# A minibinder against molybdenum cofactor guanylyltransferase

The surface this binder covers on molybdenum cofactor guanylyltransferase from Nevskiaceae is made mostly of loops. Charged side chains lie beside a hydrophobic patch and a stretch of exposed backbone. Every structure and binding outcome described here is a computational prediction, not a measurement.

Target sequence: MHKTSSQHPLSSAAVAPEQRVSPCGNGTVTGVILAGGQGARMGGRDKGLIEYKGRPLVEHQLELLRPQVGALMISANRNLDRYAVYGVPVVSDATPDFRGPLAGMLAALRAARTPWVVCVACDTLGLPGTLVECLLDSAKEENSSAAYVADASGAQYTVCALHTTLADPLDDALRHGRRAVREFLGAQRAARSLLAGTQLHNLNSLLPATETPSC

Starting binder, 65 residues: SAEALKRFEGSQIDILEMEPLEGTNFVYFVLEIRRGGRTIERAVLVPKSELPEYLEAIEAWNRAN

Here is the predicted structure of the unmutated complex.
């Protein structure tokens, strides 16, 4: 309620004042960096800690998201003390039986205190400063509880927005052994958010398709 | 980039691994950084387009340190 001196009855969705060019982000969103990769092509190293331009990948994503969101967290299952130095909550998968990116997304949805979570895979480079706005606008336009990004090369399902009401459906998918983010987002009728003029770079493994779960 | 090497001030740098990542614009490095009697390893990603400059920068760094 600070500095809302007029007490106008209009909703809290009123247009932000001129000072909103400050680094304060969207207060309805928690940004989550998904740092739970095995890094098989990189000797099993933790992908979030591999350096690009002198800093770990997770640092790049924290800098990207901080001005766009109201809260931040990191999803990780190892090197928790290393991730803790960034001063944001570190959440781990709820059970060792859950695997893959959906497990990290569920942990984030359960821990978030905002209605929306935006997930970013730590190794997806080139994301724009308008990412969160684009995702939420697409979800709202389609009246959907979820959205994912796409660029010229296709969909990037591990860069997505999820409404926290999706926690129970996601838990159910994991309990039934479903691990594919694409399939979950499809079942939720997630909106597609095209990042025109953006080229994303992903460090995904080049292993044969049979390594990827059939879903 | 050469600017990123400044965090290793006072060290010698050996390349332990250099692997192009197929299907991406990156080369994966594992560097051994030695200063005094202490040795550490760092995994680093370098854009393929910057590879010649990066290799030259490491050599110049070792000469200067």
């Amino acid at each position: 309620m600070h500095k809302t001196s007029s007490q106008h009855p209009l909703s809290s969705a009123a247009v932000a004042p001129e000072q909103r060019v400050s680094p304060c982000g969207n207060g309805t969103v928690t940004g989550v960096i998904l740092a739970g990769g095995q890094g098989a092509r990189m000797g099993g190293r933790d992908k979030g800690l591999i350096e690009y331009k002198g800093r770990p990948l997770v640092e790049h994503q924290l800098e990207l998201l901080r001005p766009q969101v109201g809260a931040l967290m990191i999803s990780a299952n190892r090197n928790l003390d290393r991730y803790a130095v960034y001063g944001v909550p570190v959440v781990s998968d709820a059970t060792p039986d859950f695997r893959g990116p959906l497990a990290g997304m569920l942990a984030a949805l359960r821990a978030a205190r905002t209605p929306w979570v935006v997930c970013v895979a730590c190794d997806t480079l080139g994301l724009p400063g308008t990412l969160v706005e684009c995702l939420l606008d697409s979800a709202k336009e389609e009246n959907s509880s979820a959205a994912y990004v796409a660029d010229a090369s296709g969909a990037q399902y591990t860069v997505c927005a999820l409404h926290t009401t999706l926690a129970d459906p996601l838990d159910d998918a994991l309990r039934h052994g479903r691990r594919a983010v694409r399939e979950f987002l499809g079942a939720q009728r997630a909106a597609r958010s095209l990042l025109a003029g953006t080229q994303l770079h992903n460090l995904n493994s080049l292993l044969p398709a049979t390594e990827t779960p059939s879903c | 980039s050469a600017e990123a090497l400044k965090r290793f001030e006072g060290s010698q740098i050996d390349i332990l691994e250099m692997e192009p990542l197929e299907g991406t614009n990156f080369v994966y490095f594992v560097l051994e950084i030695r200063r005094g009697g202490r040795t550490i390893e760092r995994a680093v990603l370098v854009p393929k387009s910057e590879l010649p400059e990066y290799l030259e920068a490491i050599e110049a760094w070792n000469r200067a340190n």

The binder's third strand runs along the target, with Ala43 and Leu45 making backbone hydrogen bonds to target Glu51. Binder Phe26 and Leu45 together cover target Ile50, Tyr52, Leu57, Leu125 and Leu203. Binder Arg7 and Arg42 form salt bridges with target Glu51, while binder Tyr28 and Glu41 engage target Arg45.

Each trial mutates the best design so far, called the parent, and is compared with it.

## The third strand and the helices

What does P47E, on the binder's third strand, do to predicted binding?

It makes it stronger, and the variant becomes the parent. Pro47 rests against target Tyr52, whereas Glu47 forms a hydrogen bond with it. The new bond is not necessarily the cause: proline restricts the backbone, and a flexible polar residue may simply sit better in this strand.

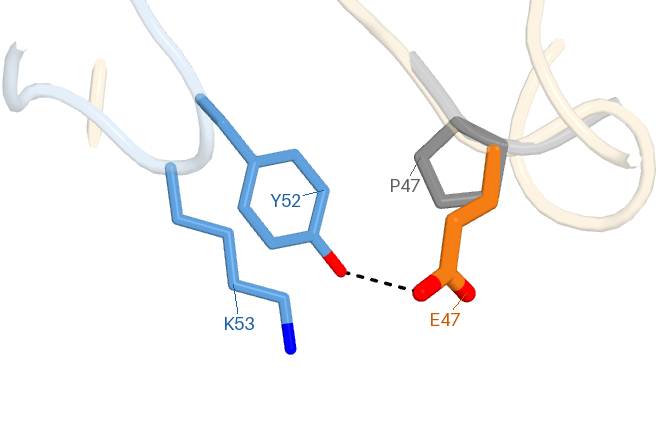
P47E beside target Tyr52 and Lys53, with the old side chain in gray, the new one in orange and target residues in blue. The close-ups each come from a single predicted structure, whose polar contacts are dashed; the text goes by what most predictions agree on, which may be fewer bonds.

How does W61I, in the binder's second helix, compare with this parent?

Predicted binding is stronger, so Ile61 is carried forward with Glu47. Neither tryptophan nor isoleucine keeps any contact with the target, so the contacts do not explain the gain. The smaller side chain might change how the helix settles against the rest of the binder.

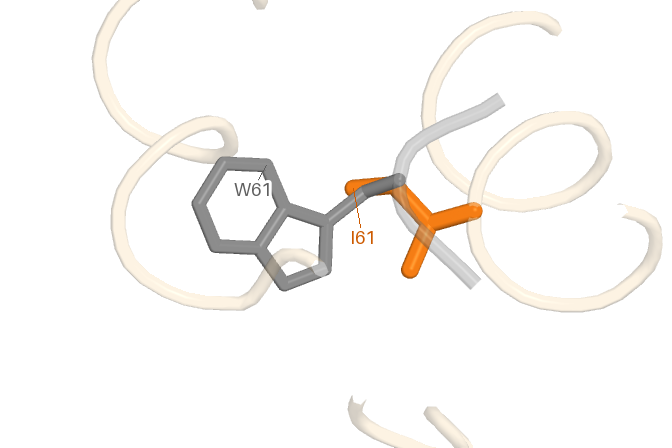
W61I, with no target residue near enough to be drawn.

What follows from S1Y, which puts an aromatic ring at the binder's N-terminus?

Predicted binding is weaker, and the parent keeps its serine. Ser1 only grazes target Lys53, while Tyr1 lies against it. The added contact brings no benefit, perhaps because a bulky ring is a poor match for this charged spot.

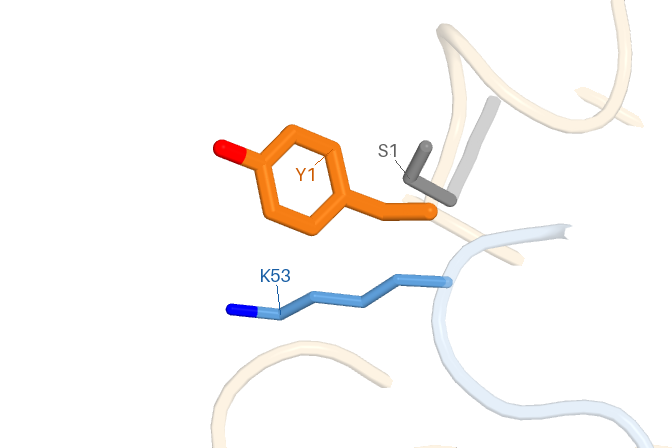
S1Y next to target Lys53.

Does A4S, which adds a hydroxyl in the binder's first helix, make a difference?

Predicted binding is about the same, and the parent stands. Alanine and serine both just brush target Lys53 and Gly54. The hydroxyl gains no hydrogen bond to the target, and either small residue appears to fit.

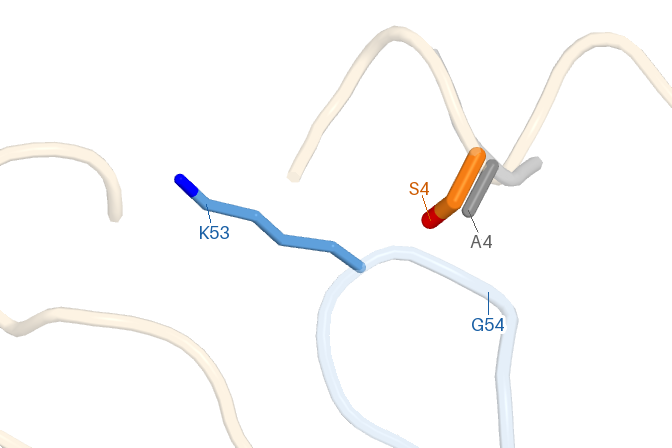
A4S near target Lys53 and Gly54.

## The loop between the first two strands

What happens when E22P places a proline in this binder loop?

There is little change in predicted binding, so Glu22 stays. In the parent it lightly touches target Arg41 and Ser205, while Pro22 makes a backbone hydrogen bond to that arginine. Glu22 makes such a bond in the starting design too, which suggests that it does not depend on a particular side chain.

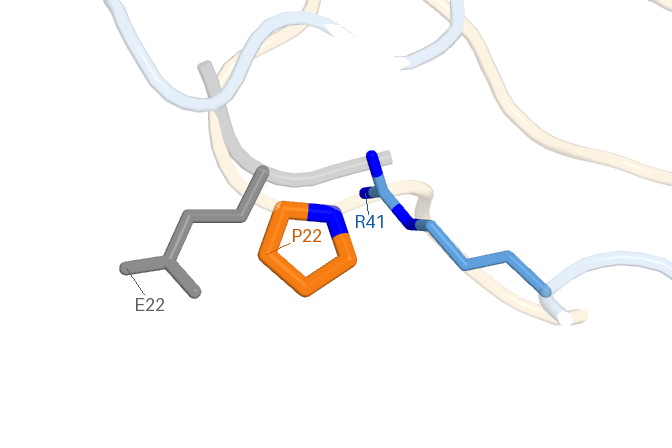
E22P beside target Arg41.

One position along, how does G23Y fare?

Predicted binding stays level, and the mutation is not kept. Binder Gly23 has no lasting contact with the target, whereas Tyr23 lies against target Leu206, Leu207 and Pro208. A ring suits such nonpolar neighbors, but the loss of glycine's backbone freedom may offset what the packing adds.

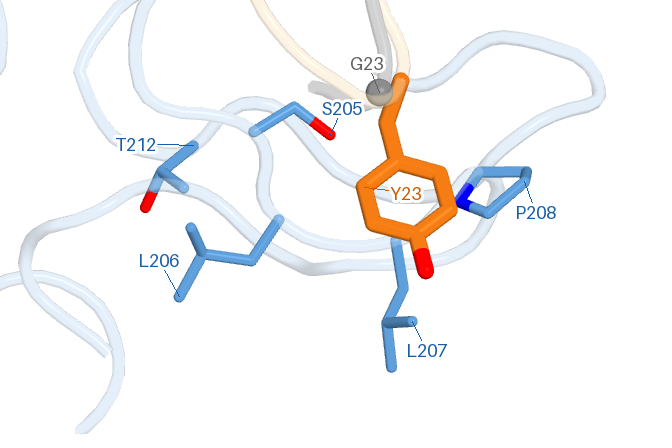
G23Y with target Ser205, Leu206, Leu207, Pro208 and Thr212.

## The sheet and its neighbors

What is the effect of trimming a third-strand side chain with R42A?

The result is weaker predicted binding, and the parent is retained. Binder Arg42 forms a salt bridge with target Glu51, while alanine, short and uncharged, loses touch with the target. As this is the only mutation, the missing charge pair is the likely cause.

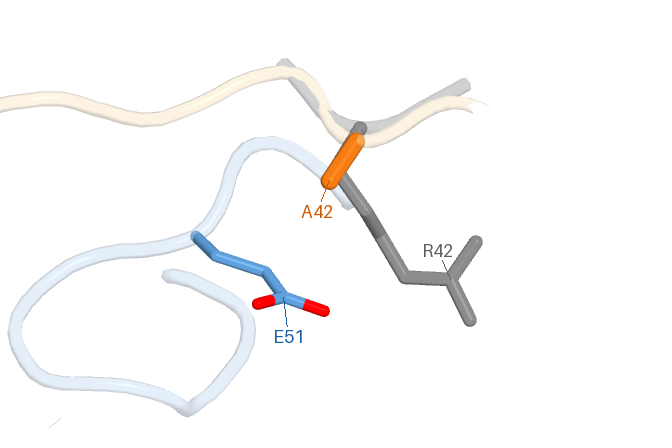
R42A opposite target Glu51.

Where does E47Q, which swaps an acid for its amide, leave the design?

It leaves predicted binding about where it was, and Glu47 remains. Gln47 rests against target Tyr52 without the glutamate's hydrogen bond, and binder Ala4 gains contact with target Lys53. Neither the charge nor that bond seems essential, so the earlier gain from P47E may owe more to replacing proline with a flexible polar residue.

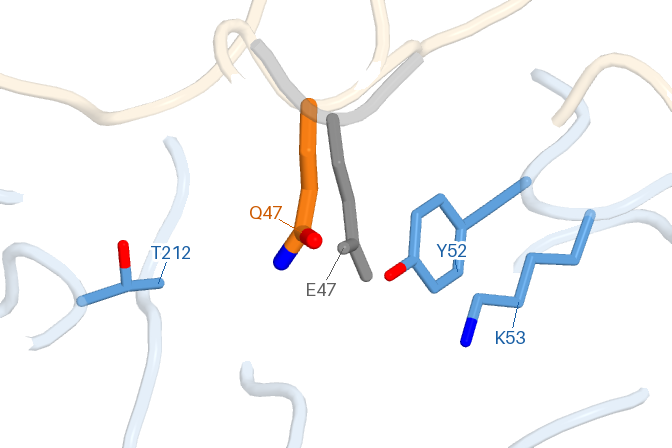
E47Q with target Tyr52, Lys53 and Thr212.

How does the binder respond to N25L/Y28L/V44Y, spread over a loop and its second and third strands?

Predicted binding is far weaker, and none of the three is kept. Binder Tyr28 lies against target Met42 and hydrogen bonds to both its backbone and target Arg45. Leu28 keeps the packing but has no hydroxyl for those bonds. Leu25 loses a faint contact with target His201, while Tyr44 presses on target Glu51, which valine only skims. A new salt bridge from binder Glu17 to target Arg45 does not make up the difference. The lost Tyr28 bonds are a plausible cause, though the trial does not isolate them.

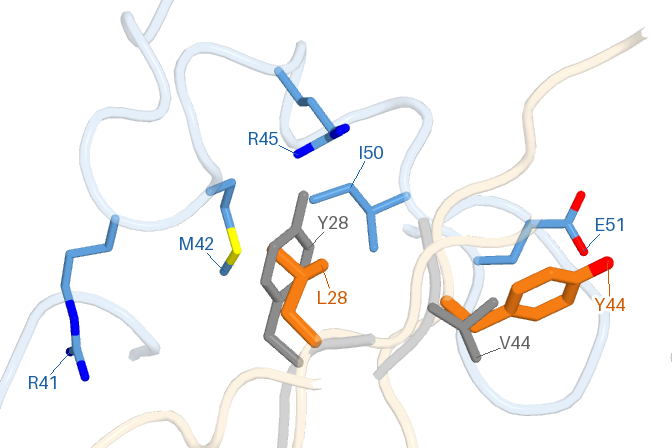
Y28L and V44Y among target Arg41, Met42, Arg45, Ile50 and Glu51.

What comes of R7E, a charge reversal in the binder's first helix?

Binding is predicted to be weaker, so Arg7 stays. The arginine forms a salt bridge with target Glu51, whereas Glu7 holds no contact with the target and may be repelled by that acid. Together with R42A, this suggests that target Glu51 benefits from both of its positive partners.

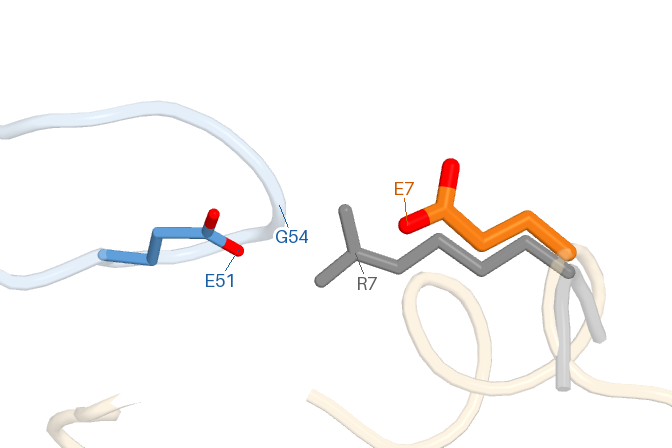
R7E near target Glu51 and Gly54.

How does A43E, a longer and charged residue in the third strand, affect the prediction?

Predicted binding comes out weaker, and the parent keeps Ala43. Like alanine, Glu43 contacts target Ile50 and bonds to the backbone of target Glu51, and it adds packing and a salt bridge with target Arg45. Binder Glu19 and Leu21 also pick up contacts with target Pro208 and Leu207, respectively. However, binder Val30 loses its contact with target Arg45, and binder Tyr28 loses its bond to the backbone of target Met42. The larger side chain appears to disturb an arrangement worth more than the new charge pair.

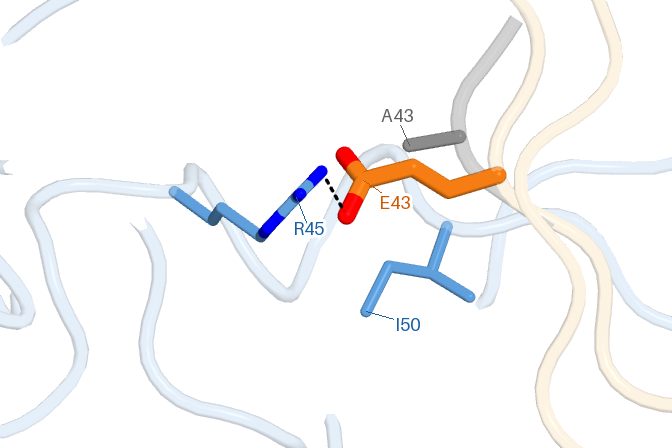
A43E beside target Arg45 and Ile50.

What does L21V/E41A/R42K do, with one mutation in a loop and two in the third strand?

It gives weaker predicted binding and is set aside. Binder Leu21 contacts target Arg41, while Val21 meets target Leu206 instead. Ala41 cannot make the glutamate's salt bridge to target Arg45, and binder Tyr28 again loses its bond to the backbone of target Met42. Lys42 preserves the salt bridge with target Glu51. The losses around target Arg45 may therefore matter most, but no single mutation can be blamed.

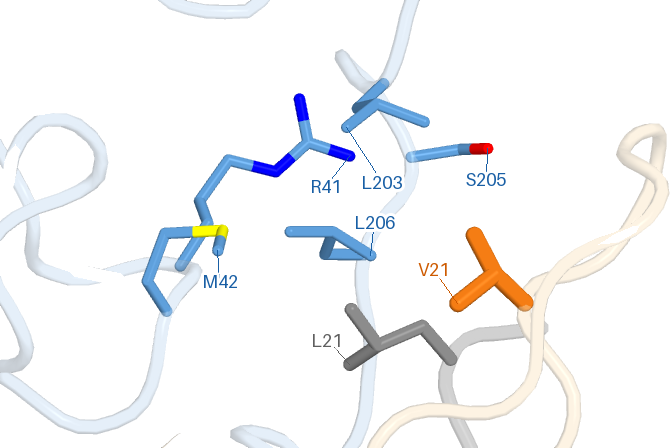
L21V with target Arg41, Met42, Leu203, Ser205 and Leu206.

Does A4S/I33V/N65S, in the first helix, second strand and C-terminus, shift the prediction?

Predicted binding is essentially unchanged, and so the parent stays. Ser4, like alanine, only skims target Lys53 and Gly54. Binder positions 33 and 65 have no regular target contact before or after, which is consistent with the neutral result.

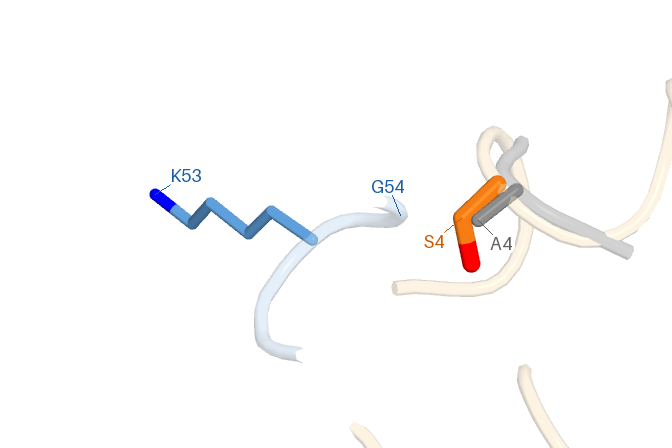
A4S alongside target Lys53 and Gly54.

What is the outcome of F26Y/A43P/E47H, all within the binder's sheet?

Predicted binding is much weaker, and the set is dropped. Phe26 reaches target Tyr52, Leu125, His201 and Leu203, but the more polar Tyr26 keeps only Tyr52 and Leu125. His47 loses the hydrogen bond to target Tyr52. Pro43 retains contact with target Ile50 and a backbone bond to target Glu51, and it also touches target Arg45, while binder Tyr28 gains contact with Ile50. A hydroxyl on the hydrophobic patch, a proline straining the strand and the lost contact at position 47 could each contribute.

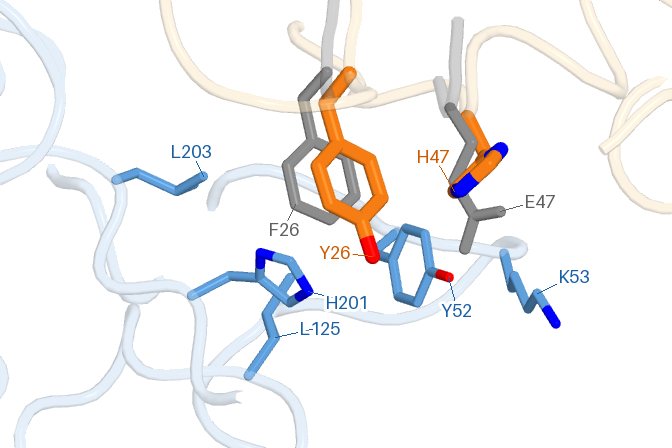
F26Y and E47H with target Tyr52, Lys53, Leu125, His201 and Leu203.

## The N-terminal edge and the charged side chains

How does S1D/A4S/M18Q, at the N-terminus and in the first helix and first strand, compare with the parent?

Binding is predicted to be stronger, and all three mutations pass into the new parent. Asp1 rests against target Lys53, which serine only grazes. An acid may suit that lysine better than tyrosine does, although no salt bridge appears. Ser4 still brushes target Lys53 and Gly54, and neither Met18 nor Gln18 holds a target contact. A4S is neutral alone, which points toward S1D or M18Q, but their effects cannot be separated.

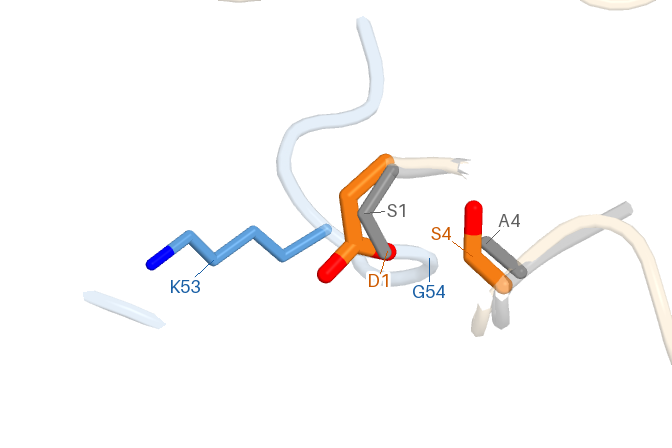
S1D and A4S near target Lys53 and Gly54.

What happens when R7Y/E41V/R42W replaces three charged binder residues with aromatic or aliphatic ones?

Predicted binding becomes far weaker, and the parent is kept. In the parent, Arg7 and Arg42 pair with target Glu51, and Glu41 pairs with target Arg45. Arg7 also lies against target Gly54 and bonds to its backbone. The variant cannot be placed reliably on the target, so its contacts are unknown. None of the replacements can form a salt bridge, which probably contributes to the large loss.

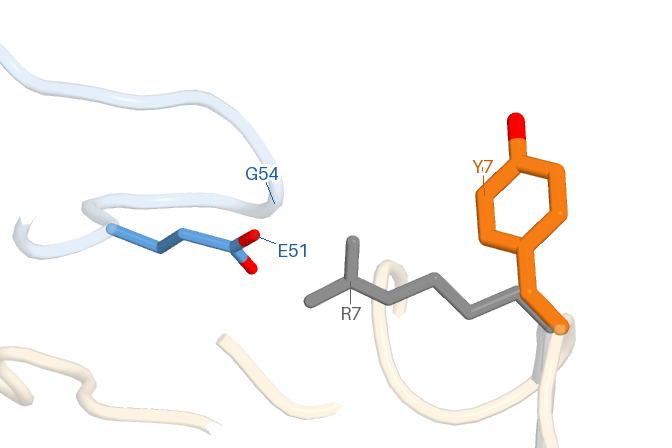
R7Y near target Glu51 and Gly54, with the variant laid onto the parent's pose.

What does R38E, a charge reversal in the third strand, do?

Predicted binding is much the same, and Arg38 is retained. Neither side chain keeps contact with the target. The contrast with R7E suggests that reversing a charge matters chiefly where it has a partner across the interface.

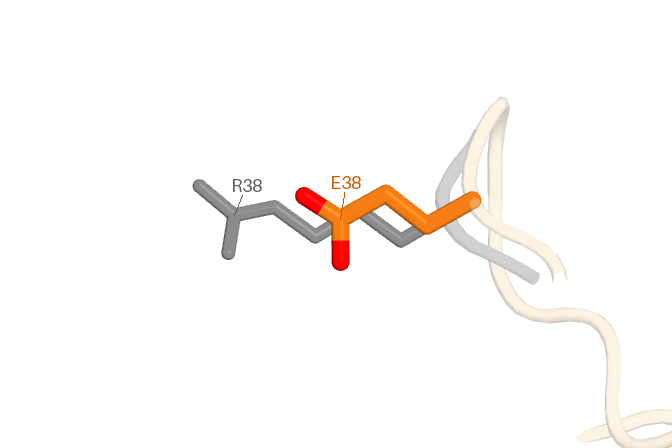
R38E, with no target residue close enough to show.

## The whole interface

The best design carries S1D/A4S/M18Q/P47E/W61I. Its predicted binding is far stronger than that of the starting binder, and its interface is modelled with confidence.

Final sequence: DAESLKRFEGSQIDILEQEPLEGTNFVYFVLEIRRGGRTIERAVLVEKSELPEYLEAIEAINRAN

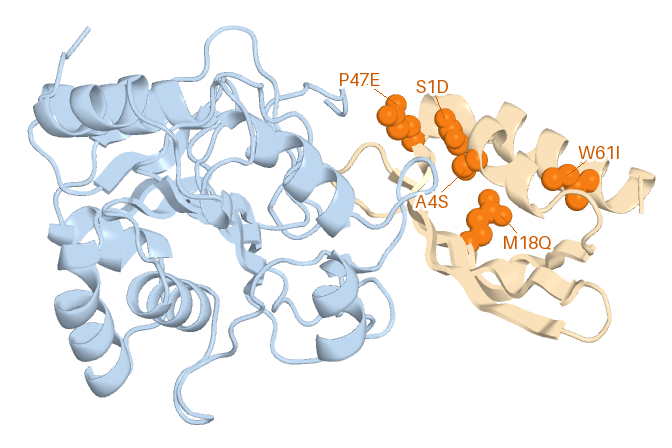
The final complex, with the target in pale blue, the binder in pale orange and side chains that differ from the start as orange spheres.

The predictions favor a binder strand that pairs with the backbone of target Glu51, with a small residue at position 43. Beside it, hydrophobic Phe26 and Leu45 cover the target's nonpolar patch, although Leu45 is never varied and Phe26 changes only in combination.

Around this core, they favor positive side chains at binder positions 7 and 42 for target Glu51, each supported by a single mutation. Combined mutations suggest keeping an acid at binder position 41 for target Arg45, and a tyrosine at 28 to bond with both that arginine and the backbone of target Met42. Glutamate or glutamine suits binder position 47, next to target Tyr52. An acid at position 1 may help near target Lys53, and binder Ile61 helps for reasons the contacts do not reveal.

The predictions argue against removing the salt bridges, crowding position 43, placing tyrosine at position 1 or, more tentatively, putting proline in the third strand. Extra contact alone is a poor guide: S1Y, G23Y and A43E all add some, and none makes predicted binding stronger.